The target is a Costars domain-containing protein from Rhabditida: MTIVSPMWIPKIAPCFPKHIEREMVQVCEVIVEYGRVSKRTGQVAIQFGELFRVYQFISDKVVGMLLRARKHKMVDFEGEMLFQRRDEEVVITLLWTPEQIAAALAK

The starting design is a 70-residue minibinder: GREEEMERLLRMIPHNIRRIERLRRKIRRAESRSSRESRFYYILYEHLLRRAIRILIRALRAFRALAAQQ

Co-folded model of the target and the binder:
């Protein structure tokens, strides 16, 4: 192998199955599409109830994907768990930037 | 069955039509801004729009095929 540029160190996120990575990126995409950008912080956010209703057209595993996405610092929200009805007003905040999401889509 | 799939497609079709309309508006708004971040939102909305159009076309074709069955 020939290296033609300065020393490179890969900054690859922890390895996980490709279908799980794709599903977590999909959660971010849905939040970007249906959420609202905060003028104060610049971050995209959406209430859990709204996200859950949109996800009925996609998958019934949105809570599991949100928990995984939080563990990987892609989104944030309060609480150990999210329950339909109880947690409708919990805000899901997107931590990934539009640049990070676009880069994941290009793979 | 056939009837359940047709009902699913009848929900998916208008959902994706509304989605396409929303995404077109978001694209126009992102185009009118000149920030670095707006360019990434433009890229994301374009990607989502292309996907929504593809989904809509597949749903219409699937519905037409099921509706033609006797």
């Amino acid at each position: 192998m020939t290296i033609v540029s300065p020393m490179w160190i890969p900054k690859i996120a922890p390895c996980f199955p490709k279908h799980i990575e794709r599903e977590m990126v999909q959660v971010c995409e849905v939040i970007v599409e249906y959420g609202r950008v905060s003028k104060r912080t610049g971050q995209v956010a959406i209430q859990f109830g709204e996200l859950f209703r949109v996800y009925q057209f996609i998958s019934d595993k949105v809570v599991g994907m949100l928990l995984r996405a939080r563990k990987h610092k892609m989104v944030d929200f309060e609480g150990e768990m999210l329950f339909q009805r109880r947690d409708e007003e919990v805000v899901i905040t997107l931590l990934w930037t539009p640049e990070q999401i676009a880069a994941a889509l290009a793979k | 069955g056939r009837e359940e799939e047709m009902e699913r497609l009848l929900r998916m079709i208008p959902h994706n039509i509304r989605r396409i309309e929303r995404l077109r508006r978001k694209i126009r708004r992102a185009e009118s801004r000149s920030s670095r971040e707006s360019r990434f939102y433009y890229i994301l909305y374009e990607h989502l729009l292309r996907r929504a159009i593809r989904i809509l076309i597949r749903a219409l074709r699937a519905f037409r095929a099921l509706a033609a069955q006797q």

The site lies on the target's helices. The binder's first helix meets target Glu33, Tyr34 and Phe57, while its second reaches target Glu29, Val32 and a largely nonpolar patch from Pro98 to Leu105. Each variant makes swaps in the working design, the best one so far, and is compared with it. All structures, gains, losses and ties described here are computed estimates, not measurements.

What does E37L+L44T do to the second helix?

Prediction: The pair is computed to be unfavorable, and the starting design stays. The variant has no reliable placement on the target. Binder Glu37 only grazes the surface, but Leu44 rests against target Val32, Pro98, Ile101 and Ala102, a greasy patch that a small, polar threonine may fill poorly.

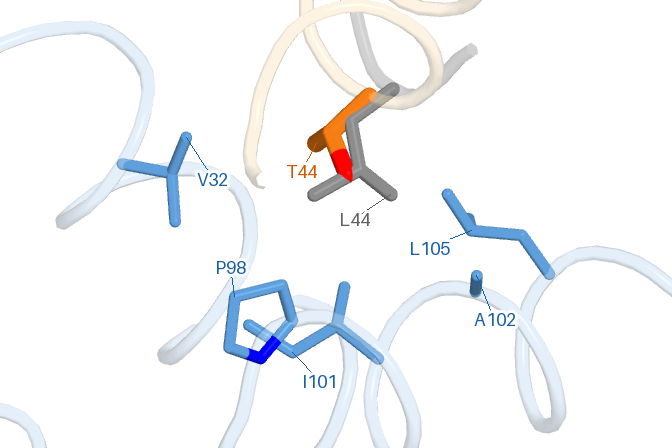
L44T is shown with the old side chain in gray, the new one in orange, and target Val32, Pro98, Ile101, Ala102 and Leu105 in blue. Only one of the repeated predictions is pictured each time, with dashes for its possible hydrogen bonds; a bond that most other predictions lack is treated as absent in the text.

How does L44I+H47N fare?

Prediction: It is far superior by the score and becomes the working design. Binder Ile44 keeps target Pro98 and Ile101, trading Val32 and Ala102 for Glu29. Asn47 retains the histidine's contact with target Leu105 and adds a hydrogen bond to Glu29, a natural partner for its amide. The first helix also gains contacts, including a hydrogen bond from Asn16 to the backbone of target Phe57. Either swap could be responsible.

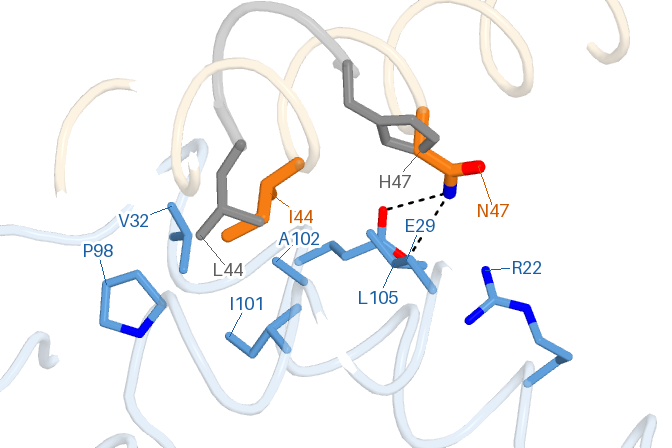
L44I+H47N appears with target Glu29, Val32, Pro98, Ile101 and Leu105.

What happens with R11K+R19E in the first helix?

Prediction: This variant is computed to be strongly unfavorable. Binder position 11 skims target Phe57 either way. Arg19, however, forms a salt bridge with target Glu33, and Glu19 puts two negative charges side by side. That repulsion probably outweighs its new hydrogen bond to target Tyr34. Binder Asn16 and Arg22 also lose hydrogen bonds.

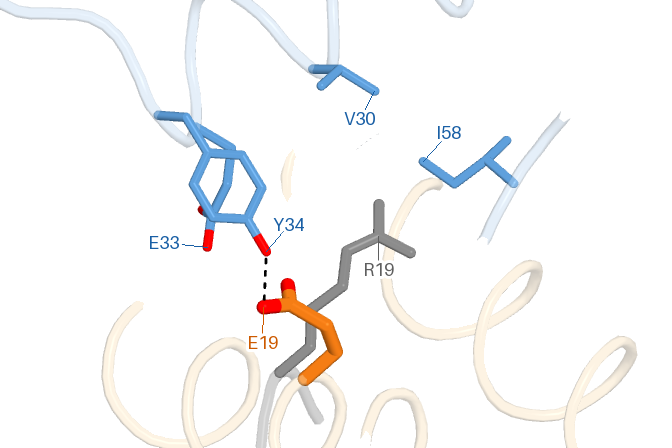
R19E is drawn among target Val30, Glu33, Tyr34 and Ile58.

Where does M12K+F40A lead?

Prediction: The swaps are computed to be favorable, and both carry forward. Binder Lys12 lies against target Phe57 as the methionine does. Ala40 keeps target Pro98 and Glu99 but gives up Ala102, so the phenylalanine ring seems dispensable. A close approach between two positive residues, binder Arg51 and target Arg22, also disappears, which may help.

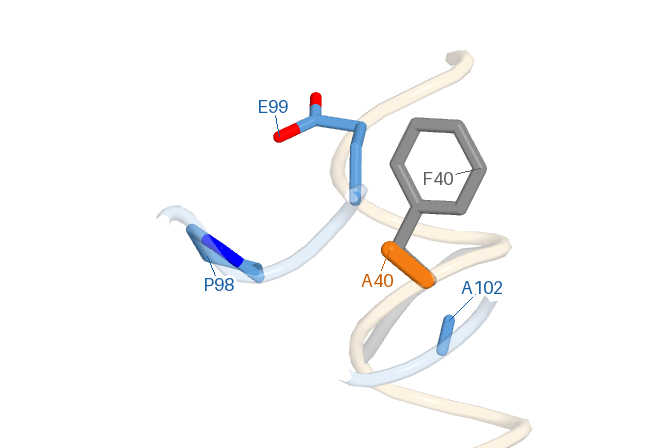
F40A is shown beside target Pro98, Glu99 and Ala102.

What is the effect of R19E+Y41W?

Prediction: By the score it is far inferior, with no dependable binding arrangement. Binder Tyr41 sits on target Val32 and Pro98, where tryptophan might be too bulky. Still, both variants that reverse the charge at position 19 do badly, which points to the loss of the salt bridge with target Glu33.

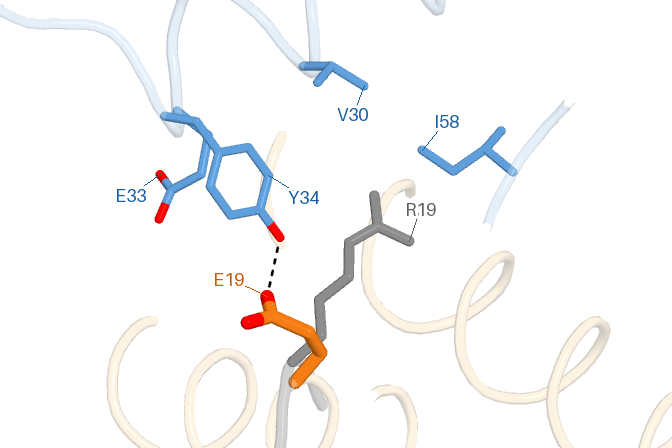
R19E appears alongside target Val30, Glu33, Tyr34 and Ile58.

How does the design respond to L23E+I43R?

Prediction: The change is computed to be highly unfavorable, and the binder's position becomes uncertain. In the working design, Leu23 touches target Glu33, and Ile43 covers target Ala102 and Leu105. The swaps would set an acid beside an acid and a charge against a nonpolar patch. Either could do the damage.

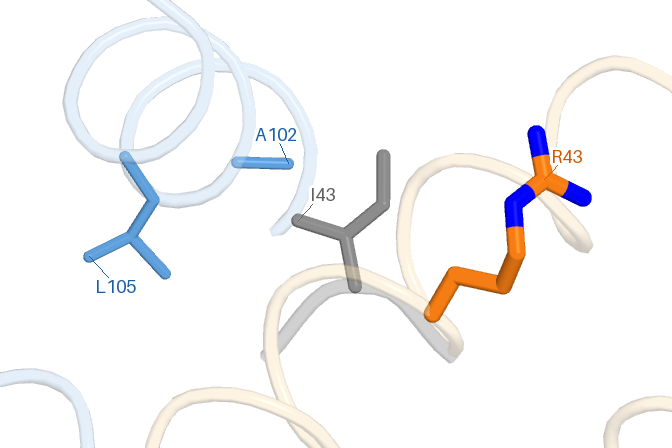
I43R is laid onto the earlier design's pose, next to target Ala102 and Leu105.

What about L23N+K26R?

Prediction: It is about level by the score, so the working design is unchanged. Binder Asn23 replaces the leucine's packing against target Glu33 with a hydrogen bond. Arg26 bonds to the backbone of that glutamate, which Lys26 hardly reaches. Such bonds compete with water, which may be why they bring no net gain.

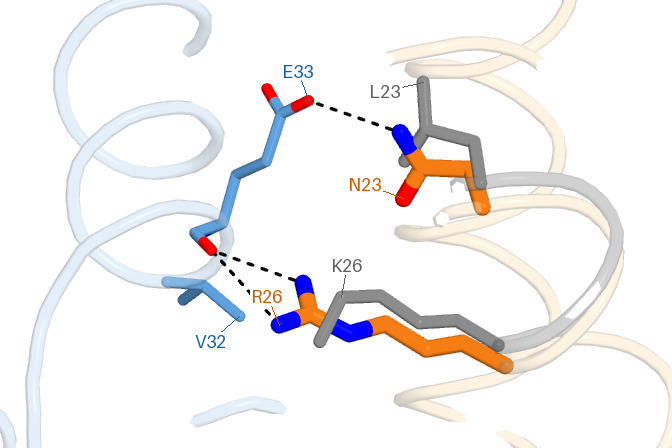
L23N+K26R is shown with target Val32 and Glu33.

What comes of L23R+R51Q?

Prediction: The variant is far inferior by the score. Binder Arg23 keeps the contact with target Glu33 and adds a salt bridge and hydrogen bonds around Glu33 and Glu29. Gln51 preserves the hydrogen bond that Arg51 now makes to target Gln26, but not the packing. The binder also shifts, so attractive local contacts may come at the expense of the overall fit.

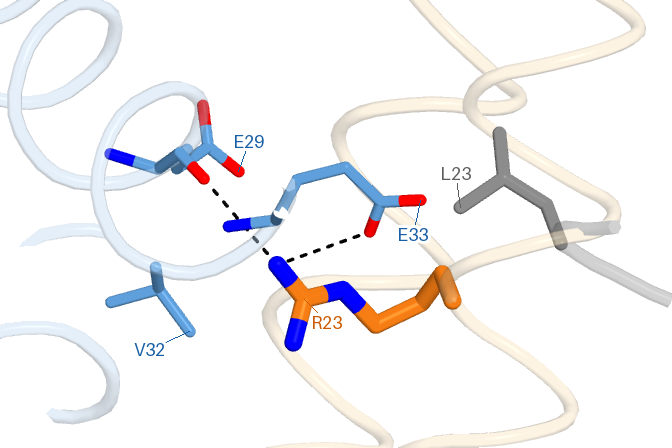
L23R is pictured with target Glu29, Val32 and Glu33.

How does R24K+R51T compare?

Prediction: The pair is computed to be roughly neutral and is not kept. Binder position 24 has no lasting contact with the target in either form. The short Thr51 loses the hydrogen bond to target Gln26 and only brushes it, suggesting that this bond contributes little.

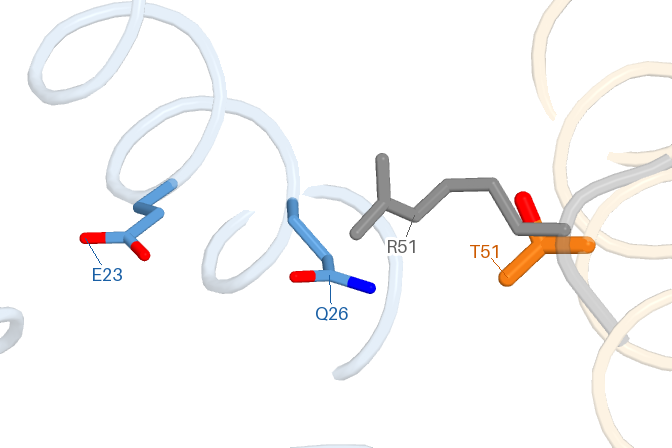
R51T is drawn near target Glu23 and Gln26.

What do the second-helix swaps L48I+I55V bring?

Prediction: They are computed to be unfavorable. Binder Ile48 meets target Glu29 and Glu33 as leucine does, but the shorter Val55 loses target Ile58. The hydrogen bond from binder Asn16 to the target backbone goes too, while Arg51 trades its bond to target Gln26 for a salt bridge with Glu29. A looser hold around target Phe57 and Ile58 is a plausible cause.

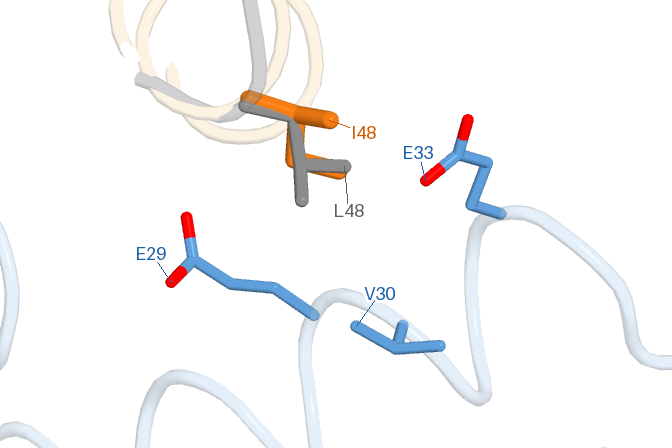
L48I appears with target Glu29, Val30 and Glu33.

How does H15Y+R51Y turn out?

Prediction: By the score it roughly ties with the working design, which stays. Binder Tyr15 keeps the histidine's contact with target Phe57 and hydrogen-bonds to Tyr34. Tyr51 leaves target Gln26 to lean on target Arg22, another sign that position 51 is tolerant.

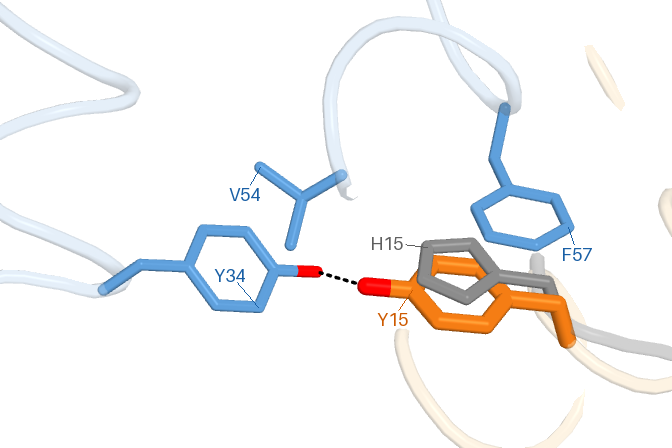
H15Y is shown among target Tyr34, Val54 and Phe57.

What follows from R8F+E37L?

Prediction: This variant is superior by the score and takes over as the working design. Binder Arg8 has no stable partner, whereas Phe8 settles against target Gln56 and Phe57. Leu37 rests on target Pro98, where Glu37 merely skims Glu99. Binder Arg11 and His15 gain packing too. Both swaps plausibly extend nonpolar coverage, though their shares cannot be separated. The result also hints that threonine was the liability in E37L+L44T.

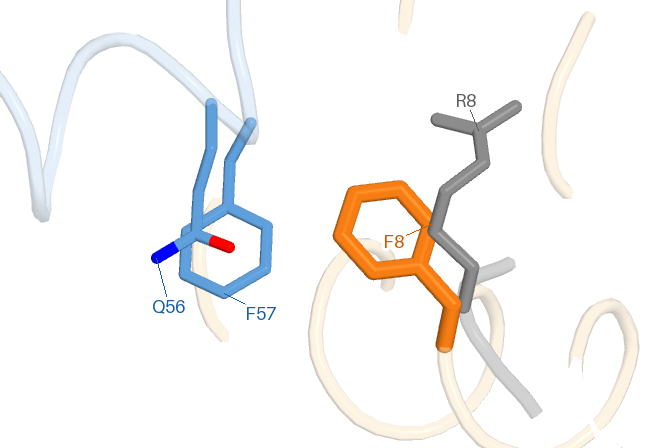
R8F is pictured beside target Gln56 and Phe57.

What does H15Y+L23Y do in the first helix?

Prediction: It is computed to be strongly unfavorable. Binder Tyr15 keeps the histidine's contacts and adds a hydrogen bond to the backbone of target Val54, and Tyr23 adds one to target Glu33. Yet binder Arg19 and Leu48 lose their packing against Glu33, and binder Arg22 loses its packing against target Tyr34. Since H15Y is tolerated in an earlier pairing, crowding by Tyr23 is the likelier cause.

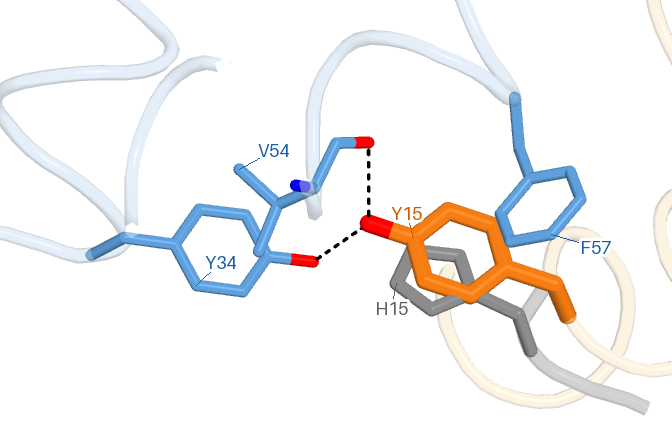
H15Y is drawn with target Tyr34, Val54 and Phe57.

Where does I44K+I55R leave the design?

Prediction: The variant is far inferior by the score and cannot be placed with confidence. Binder Ile44 normally covers target Pro98 and Ile101, and Ile55 covers target Ile58. Charged side chains are costly to bury against such surfaces, and nearby target Glu29 apparently does not compensate.

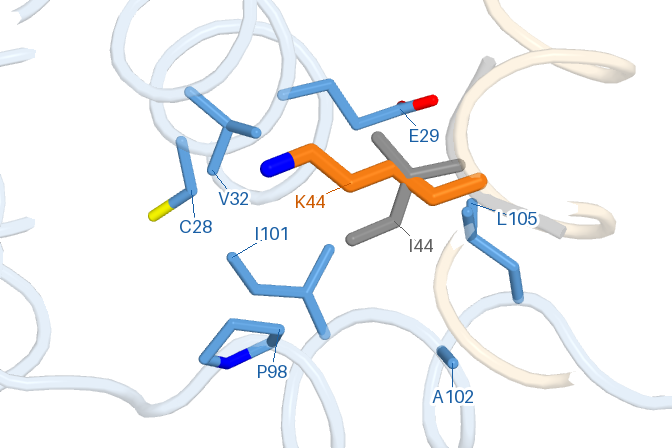
I44K is overlaid on the earlier design's pose, with target Glu29, Val32, Pro98 and Ile101.

How about N16W+N47H?

Prediction: These swaps are computed to be unfavorable. Binder Trp16 lies against target Phe57 and Ile58 but forfeits the asparagine's hydrogen bond to the backbone, and neighboring Phe8 and His15 lose contacts. His47 still bonds to target Glu29 and touches Leu105. The bulky tryptophan looks more disruptive, although N47H also undoes half of an earlier favorable pair.

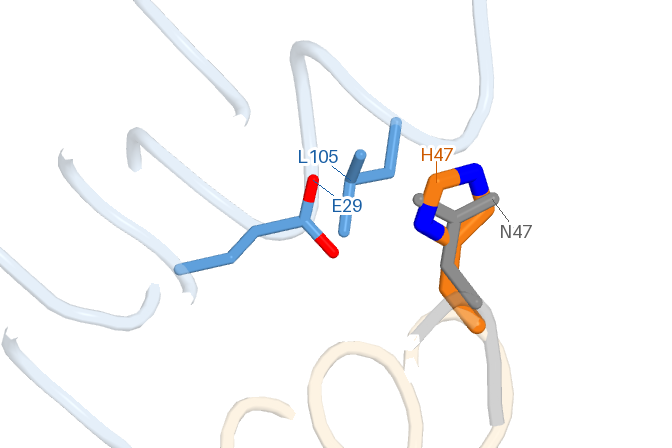
N47H appears next to target Glu29 and Leu105.

What is the result of L23I+L48M?

Prediction: The score rates it inferior. Binder Ile23, branched closer to its backbone than leucine, almost loses touch with target Glu33, while Met48 retains target Glu29 and Glu33. Side-chain shape may matter here, but the contacts do not fully explain the drop.

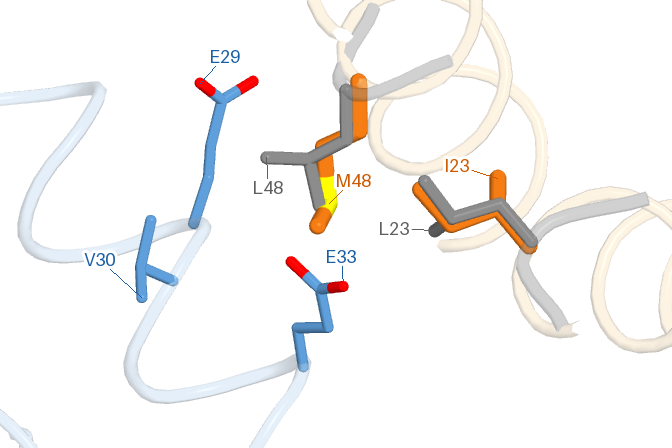
L23I+L48M is shown with target Glu29, Val30 and Glu33.

How does R19L+A40D perform?

Prediction: The pair is computed to be unfavorable. Binder Leu19 touches target Glu33 and Tyr34 but lacks the arginine's salt bridge and its reach to Ile58. Asp40 gains target Ala102 while bringing a negative charge near Glu99. Either may hurt, and a new salt bridge from binder Lys26 to target Glu33 does not make up the difference.

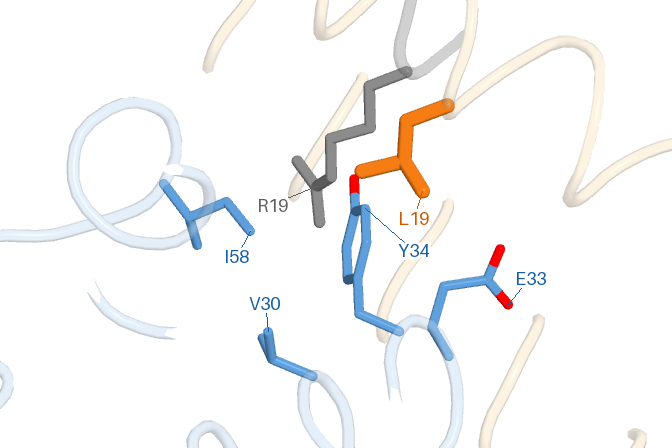
R19L is pictured among target Val30, Glu33, Tyr34 and Ile58.

What happens with R11E+I17A?

Prediction: The effect is computed to be about neutral, and the swaps are not adopted. Binder Glu11 leans on target Phe57 as Arg11 does, so charge seems to matter little there. Position 17 makes no consistent contact with the target as either isoleucine or alanine.

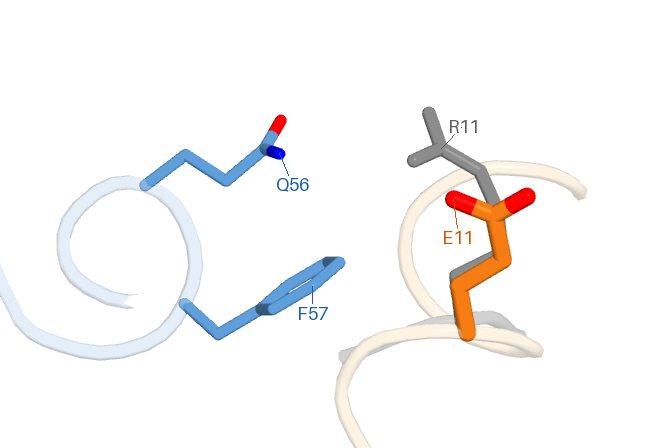
R11E is drawn beside target Gln56 and Phe57.

The best design overall carries R8F+M12K+E37L+F40A+L44I+H47N. It is far superior to the start by the score, and its interface is predicted with confidence.

Its sequence is: GREEEMEFLLRKIPHNIRRIERLRRKIRRAESRSSRLSRAYYIIYENLLRRAIRILIRALRAFRALAAQQ

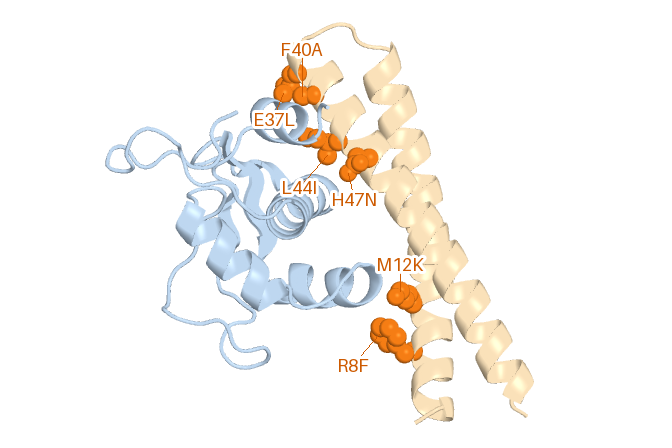
The whole final complex shows the target in pale blue and the binder in pale orange, with side chains that differ from the start as orange spheres.

So what does this target want from a binder? The predictions favor nonpolar cover on two patches, with complementary polar groups at the target's acidic Glu29 and Glu33. Around target Phe57 and Ile58, that means binder Phe8, a ring at 15 and Ile55, with Asn16 bonding to the backbone. Along target Pro98 to Leu105, it means binder Leu37, Tyr41, Ile43 and Ile44, while alanine suffices at 40. At the acids, the favored residues are binder Arg19 and Arg22 for salt bridges to Glu33, Asn47 for a hydrogen bond to Glu29, and leucines at 23 and 48 for packing. Binder positions 11, 17, 24 and 51 look more forgiving.

Because the swaps come in pairs, each preference is an inference. With that caveat, the predictions argue against an acid at binder position 19, charges at 43, 44 or 55, a large ring at 16, and charged or bulky residues at 23. They favor preserving the fit of both helices over adding a hydrogen bond that disturbs its neighbors.